Mutating a minibinder against a Polynucleobacter winged helix-turn-helix protein

A phenylalanine on a helix near the target's N terminus stood out in the binding site, with nonpolar side chains around it and a polar patch of glutamine and asparagine farther along. The target was a winged helix-turn-helix domain-containing protein from an unclassified Polynucleobacter, possibly just one domain of it. Nothing was measured: all structures and effects on binding were computed.

Target sequence: MMQYLSVFEALGNQTRLNAFNFIYRSGQNGARPKDIIEQYGLDSGTLDFHLKKLMAVNLITLRKGGTKGRYFPNQDLPKGLNQLFAEELLPH

Starting binder, 64 residues: MSFLEEVREIYREAREKYGSSPELEEVFEILLEKTEEFIKEGPSERNQELAVRMLHYFLFAMAQ

The binder engaged the target through its second and third helices and the loop between them. Its Leu31, Lys34, Leu55 and Phe58 surrounded that phenylalanine, target Phe8. Each variant was made from, and compared with, the best design so far, called the reference. Residues below belong to the binder unless assigned to the target.

1. Arg15 to Met, Phe38 to Leu and Tyr57 to Leu were combined. Arg15 had no lasting target contact, Phe38 covered target Gly12, Asn13, Gln14 and Leu17, and Tyr57 lay against target Tyr4, Gly80 and Leu81. Predicted affinity fell sharply. No reliable complex emerged; losing the Phe38 ring was a plausible cause, though it was not isolated.

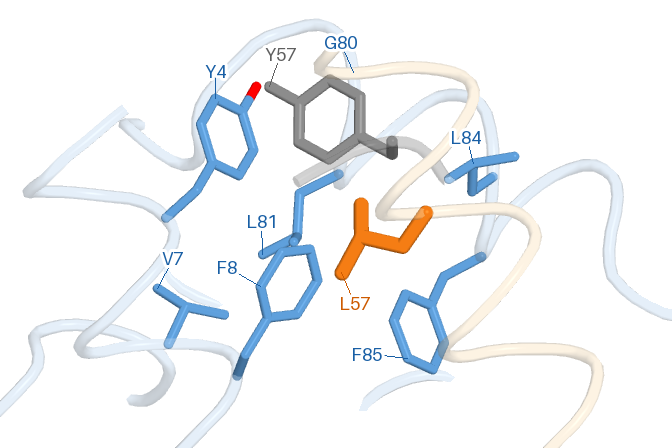
Tyr57 to Leu, with the old side chain gray, the new one orange, and target residues including Tyr4, Gly80 and Leu81 blue. Throughout, dashed lines are the polar contacts of just the one model drawn; some don't hold up in repeat predictions, and the text doesn't count them.

2. Leu31 to Tyr came with Arg46 to Val and Phe58 to Val. Leu31 touched target Leu5 and Phe8, Arg46 grazed target Glu88, and Phe58 sat among target Tyr4, Val7, Phe8 and Leu81. The calculation strongly disfavored the variant and could not place it with confidence. Valine may have left a cavity at 58, or tyrosine may have crowded position 31.

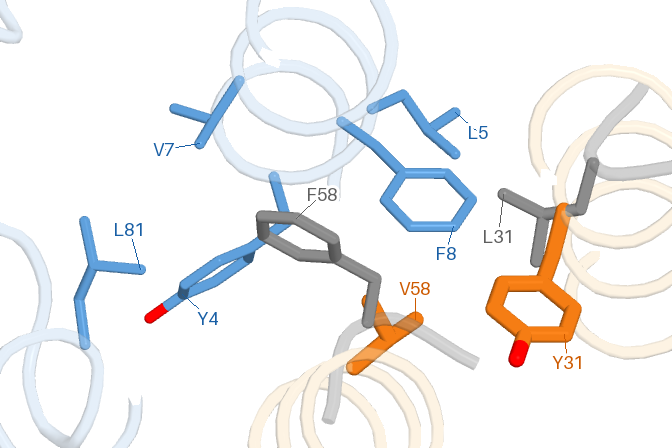
Phe58 to Val and Leu31 to Tyr near target Tyr4, Leu5 and Phe8.

3. Pro43 to Ala altered a loop residue resting on target Gln14. This variant scored above the starting design and became the reference. Ala43 only brushed target Gln14, while Tyr57 gained contact with target Leu84. Removing proline's backbone constraint perhaps let the helices settle better.

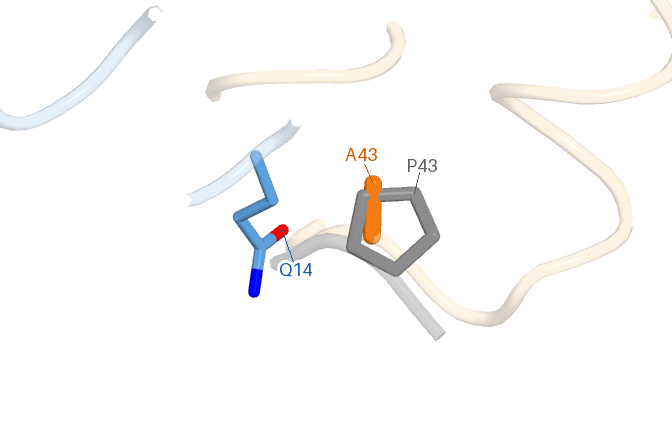
Pro43 to Ala beside target Gln14.

4. Phe38 to Gln replaced the helix 2 ring that covered target Gly12 through Gln14 and Leu17. The mutation was expected to reduce affinity greatly, and the binding mode became uncertain. Glycine leaves backbone exposed for a flat ring to lie on, and a flexible polar amide probably covered it poorly.

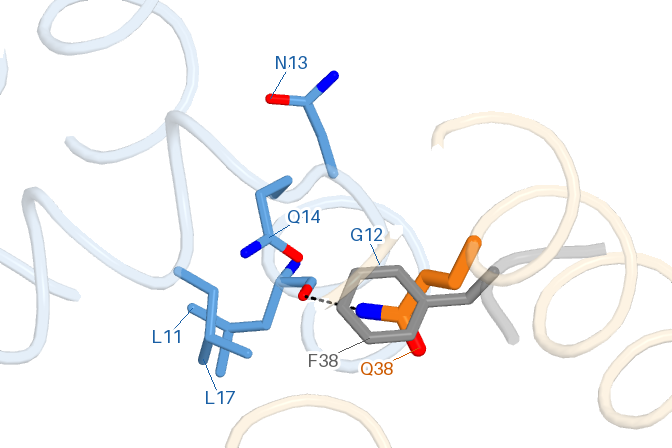
Phe38 to Gln with target Gly12, Asn13, Gln14 and Leu17.

5. Phe38 to Gln, over the same patch, was joined by Met54 to Leu and Tyr57 to Leu. Met54 touched target Phe8 and Leu11, and Tyr57 target Gly80 and Leu84. The combination scored far below the reference, with no dependable placement. The glutamine alone had done likewise, so little could be learned about either leucine.

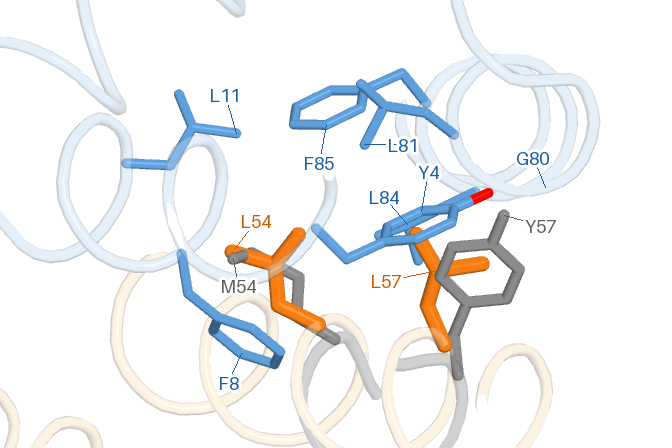
Tyr57 to Leu and Met54 to Leu near target Leu11, Gly80 and Leu84.

6. Leu31 to Asp changed a helix 2 residue lying against target Phe8. Predicted affinity dropped steeply, and the complex was poorly defined. A carboxylate beside that nonpolar ring would likely shed water without gaining a partner for its charge.

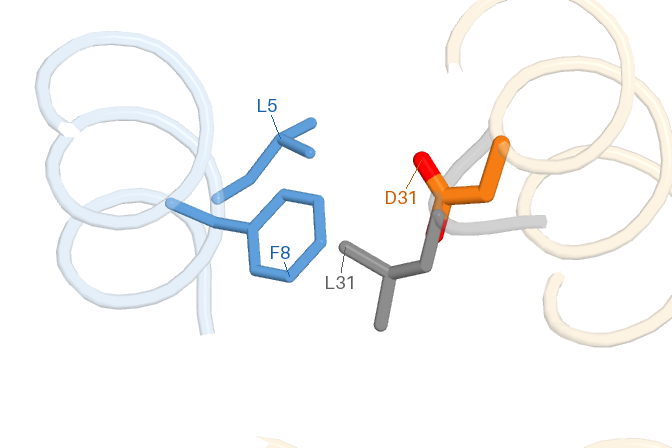
Leu31 to Asp, overlaid on the earlier design's pose, with target Leu5 and Phe8.

7. Tyr57 to Phe removed the hydroxyl from a helix 3 ring touching target Gly80 and Leu84. The variant scored about level with the reference and was not kept. Phe57 met target Tyr4, Gly80 and Leu81, and a backbone hydrogen bond between Ser44 and target Gln14 disappeared. The hydroxyl seemed dispensable.

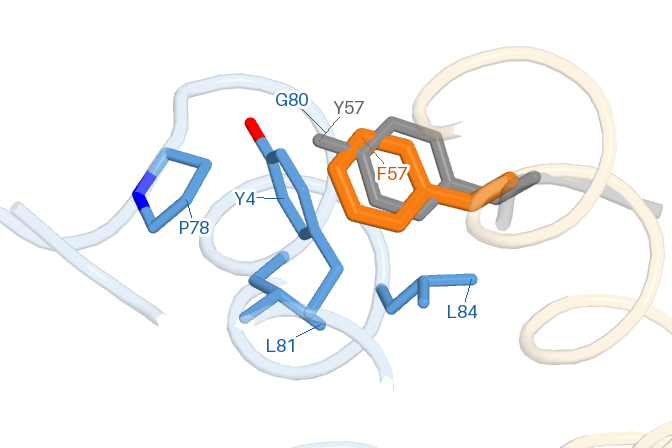
Tyr57 to Phe among target Tyr4, Gly80, Leu81 and Leu84.

8. Leu31 to Met lengthened the side chain facing target Phe8. The calculation favored it, and it was carried forward. Met31 reached target Tyr4 and Leu5 as well as Phe8. Nearby, Leu55 took over from Met54 against target Phe8, Tyr57 gained target Leu81, and Met62 left target Leu5. A flexible, unbranched nonpolar chain probably fitted this space more easily.

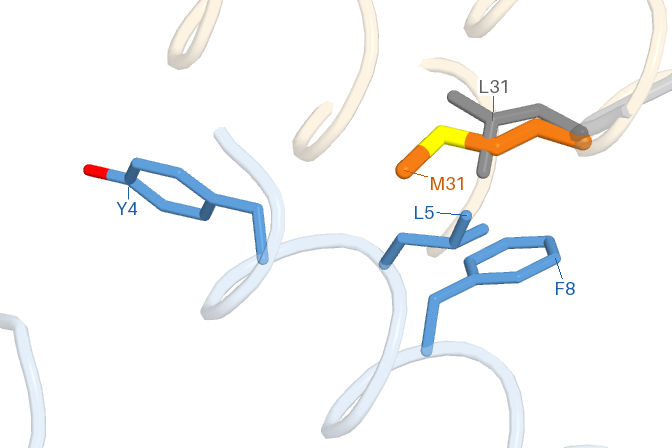
Leu31 to Met with target Tyr4, Leu5 and Phe8.

9. Glu23 to Ile changed a helix 2 residue that had no persistent target partner. Predicted affinity fell, so glutamate stayed. Ile23 found no partner either; Tyr57 lost target Leu84, and Arg46 no longer lay near the like-charged target Arg25. These contacts did not clearly explain the result.

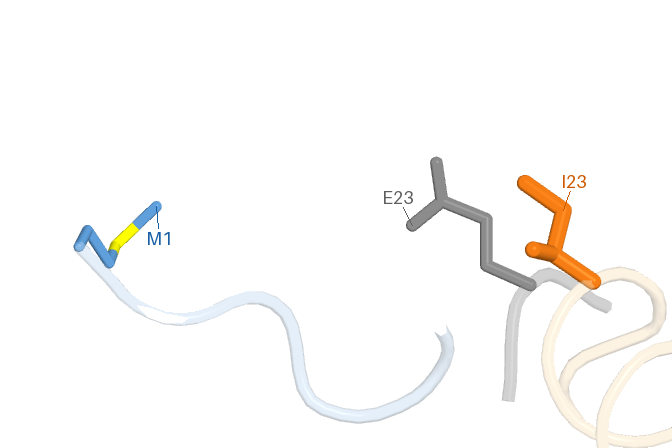
Glu23 to Ile, shown with target Met1.

10. Gly42 to Ser, Tyr57 to Leu and Ala61 to Leu were made together. Gly42 skimmed target Gln14, Tyr57 contacted target Gly80, Leu81 and Leu84, and Ala61 touched target Tyr4. The set was expected to enhance affinity and became the reference. Ser42 and Asn47 both gained hydrogen bonds to target Gln14. Leu57 retained target Gly80 and Leu81, Leu61 stayed on target Tyr4, and Met62 reached target Met1 and Leu5. Polar anchoring at the loop, fuller packing at the helix end, or both may have helped.

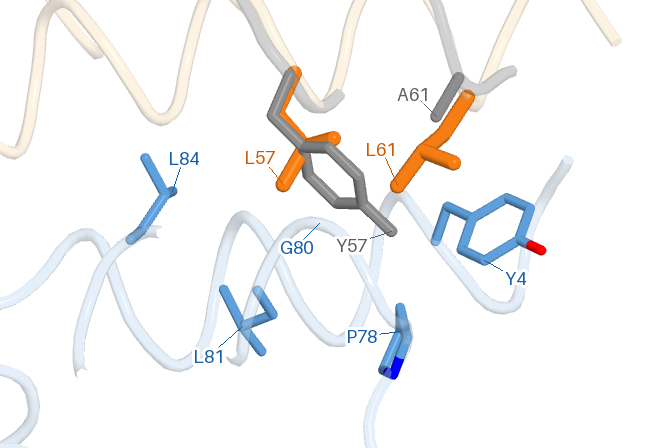
Tyr57 to Leu and Ala61 to Leu near target Tyr4, Gly80 and Leu81.

11. Leu55 to Phe enlarged a helix 3 neighbor of target Phe8. Predicted affinity hardly moved, and leucine was retained. Phe55 made only glancing contact with target Phe8, while Met54 picked up target Leu17. The extra bulk apparently added little useful packing.

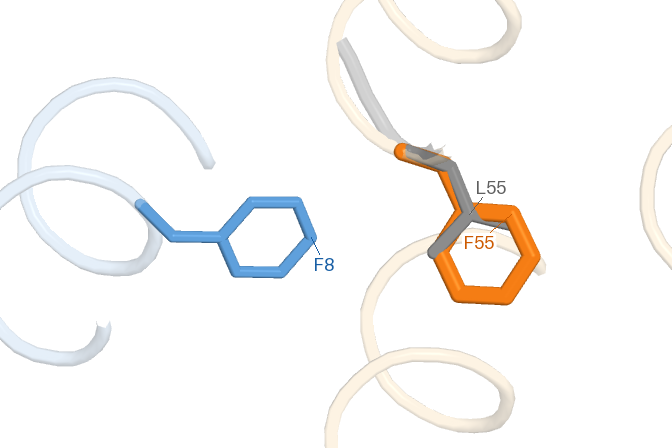
Leu55 to Phe beside target Phe8.

12. Phe38 to Asp replaced the residue spanning the target Gly12 patch, which by now also made a backbone hydrogen bond with target Gln14. The variant was heavily disfavored by the calculation and had no trustworthy pose. As with glutamine, lost ring packing was the likely reason, perhaps compounded by burying a charge.

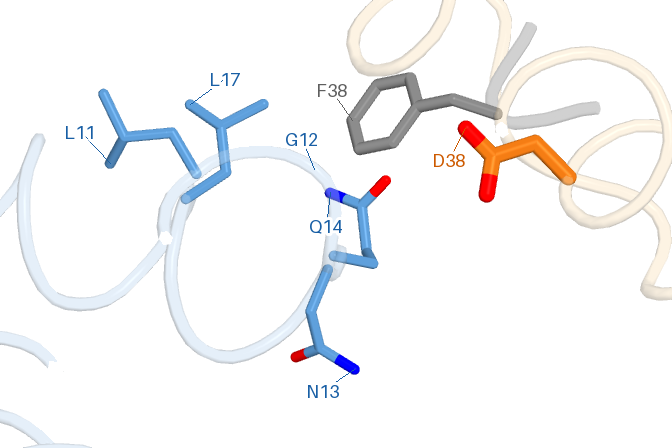
Phe38 to Asp with target Gly12, Gln14 and Leu17.

13. Ser42 to Gly accompanied Leu57 to Phe and Phe60 to Tyr. Ser42 hydrogen-bonded to target Gln14, Leu57 lay on target Gly80 and Leu81, and Phe60 had no regular target contact. The variant scored below the reference. Phe57 added target Lys79 and Tyr60 stayed unengaged, but positions 42 and 38 lost their hydrogen bonds to target Gln14, and Met31 lost target Leu5. Weaker loop anchoring was a reasonable but unisolated explanation.

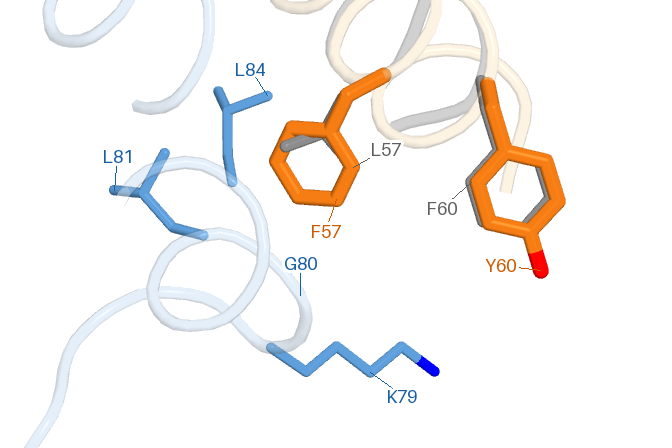
Leu57 to Phe and Phe60 to Tyr near target Lys79, Gly80 and Leu81.

14. Arg46 to Tyr replaced a helix 3 residue that formed a salt bridge with target Glu88. The calculation showed no clear preference, so arginine remained. Tyr46 hydrogen-bonded to target Arg25 and, along with Leu50 and Arg53, touched target Leu89. These gains may have offset the lost ion pair.

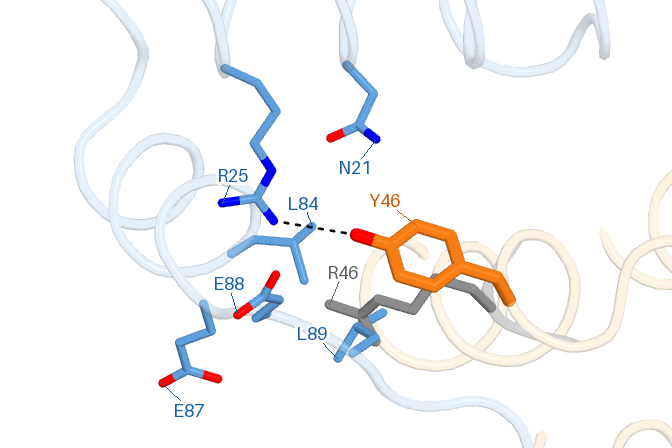
Arg46 to Tyr with target Arg25, Glu88 and Leu89.

15. Asn47 to Glu changed a helix 3 amide that hydrogen-bonded to target Gln14 and Asn18 and leaned on target Leu17. The mutation was expected to reduce affinity and was dropped. Glu47 still bonded to target Gln14 and reached target Leu90, but left target Leu17 and Asn18. Phe38 also lost its backbone hydrogen bond. New packing elsewhere, on target Phe8 and Leu89, apparently did not make up for the shorter, neutral amide's fit.

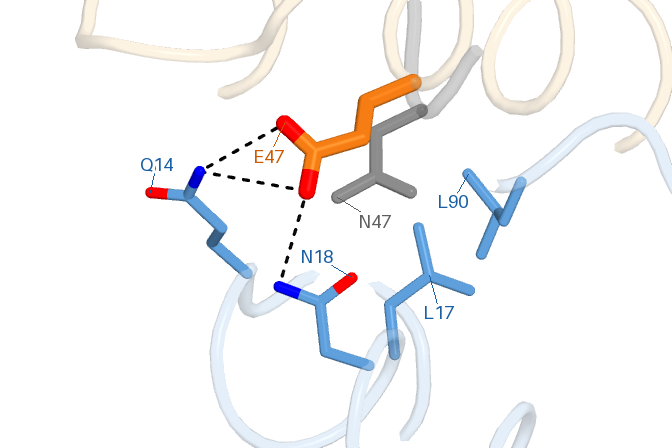
Asn47 to Glu among target Gln14, Leu17, Asn18 and Leu90.

16. Lys34 to Ala, Phe38 to Tyr and Leu55 to Ser came next. Lys34 scarcely reached target Glu9, Phe38 covered the target Gly12 patch, and Leu55 touched target Phe8. Predicted affinity plunged, leaving no well-defined complex. The added hydroxyl may not have fitted at 38, or serine may have thinned the nonpolar cover on target Phe8.

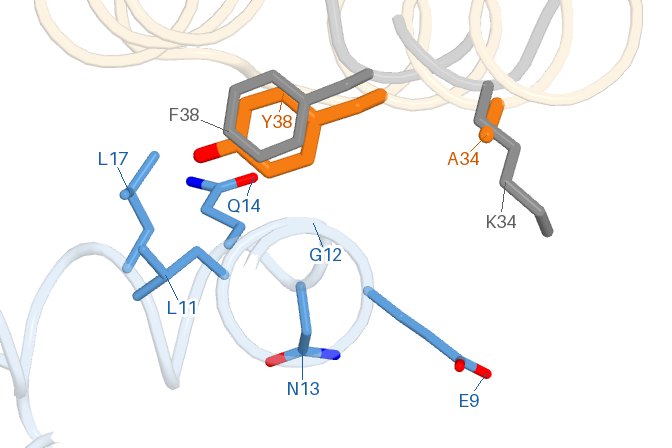
Phe38 to Tyr and Lys34 to Ala near target Glu9, Gly12 and Gln14.

17. Lys34 to Ile was combined with Met54 to Leu and Met62 to Ile. Lys34 grazed target Glu9, Met54 touched target Leu11 and Leu84, and Met62 met target Met1, Tyr4 and Leu5. Predicted affinity rose, and all three mutations entered the reference. Ile34 now lay against target Phe8, Leu54 kept methionine's partners, and Ile62 held target Tyr4 and Leu5, although Asn47 lost its bond to target Gln14. Added nonpolar contact around target Phe8 may have contributed, but no single mutation could be credited.

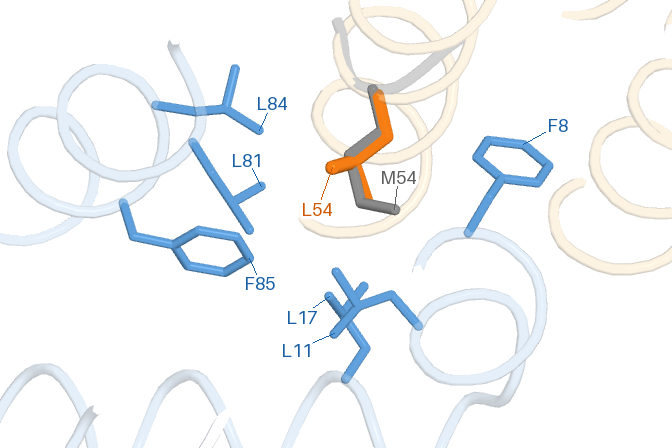
Met54 to Leu with target Phe8, Leu11 and Leu84.

18. Met31 to Ile altered another contact with target Phe8. The variant scored far below the reference, and its position on the target was unresolved. Since leucine and methionine had both been accommodated, isoleucine's branch next to the backbone probably interfered with packing.

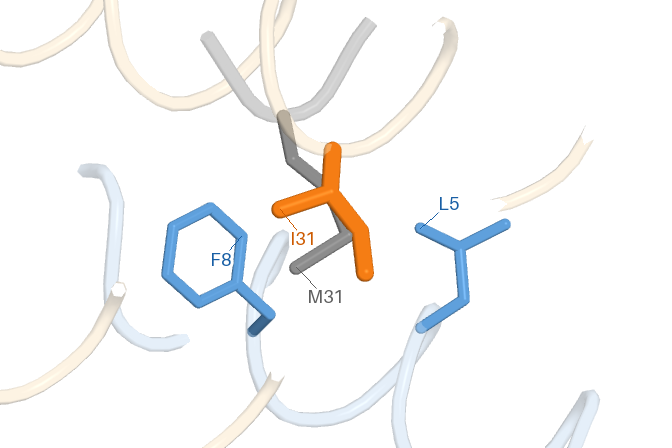
Met31 to Ile beside target Leu5 and Phe8.

19. Asn47 to Leu, Leu57 to Ile and Ile62 to Phe were introduced together. Asn47 bonded to target Asn18 and touched target Leu17, Leu57 covered target Gly80 and Leu81, and Ile62 contacted target Tyr4 and Leu5. The calculation strongly disfavored this set and gave no convincing arrangement. A lost hydrogen bond, altered branching or excess bulk could each have been responsible.

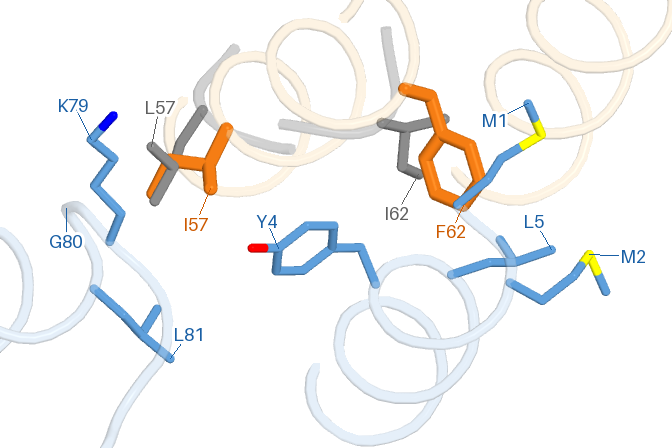
Ile62 to Phe and Leu57 to Ile, overlaid on the earlier design's pose, with target Tyr4, Leu5, Gly80 and Leu81.

Variant 17 was the best overall, scoring far above the start with a confidently predicted interface. It carried Met31, Ile34, Ser42, Ala43, Leu54, Leu57, Leu61 and Ile62 in place of the original residues.

Final binder: MSFLEEVREIYREAREKYGSSPELEEVFEIMLEITEEFIKESASERNQELAVRLLHLFLFLIAQ

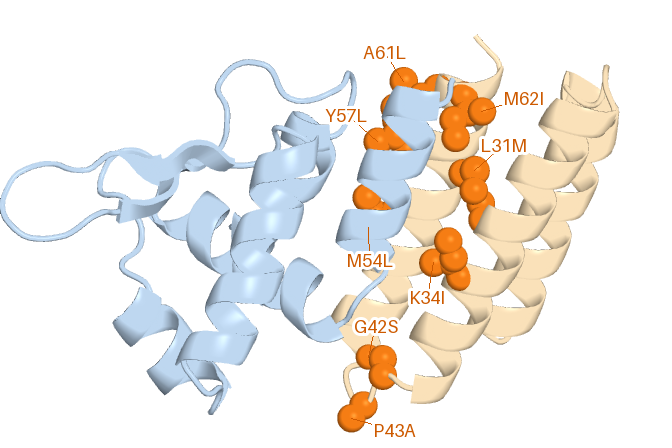
The final complex, with the target pale blue, the binder pale orange, and side chains that differ from the start as orange spheres.

Against this target, the predictions favored a closely fitted nonpolar face. Met31, Ile34, Leu55 and Phe58 enclosed target Phe8; Leu61 and Ile62 covered target Tyr4; and Leu50, Leu54 and Leu57 lined target Leu11, Leu17, Leu81 and Leu84. Shape appeared to matter at 31, where methionine scored above leucine and isoleucine far below methionine. Phenylalanine was preferred at 38, over target Gly12, and every variant lacking it scored far lower.

At the polar patch, the favored designs had small neutral partners, Ser42 for target Gln14 and Asn47 for target Asn18, with alanine rather than proline at 43. Arg53 paired with target Glu87, while position 46 accepted arginine or tyrosine. The clearest things to avoid, according to the predictions, were polar or charged replacements at 38, aspartate or isoleucine at 31, glutamate at 47 and, for unclear reasons, isoleucine at 23.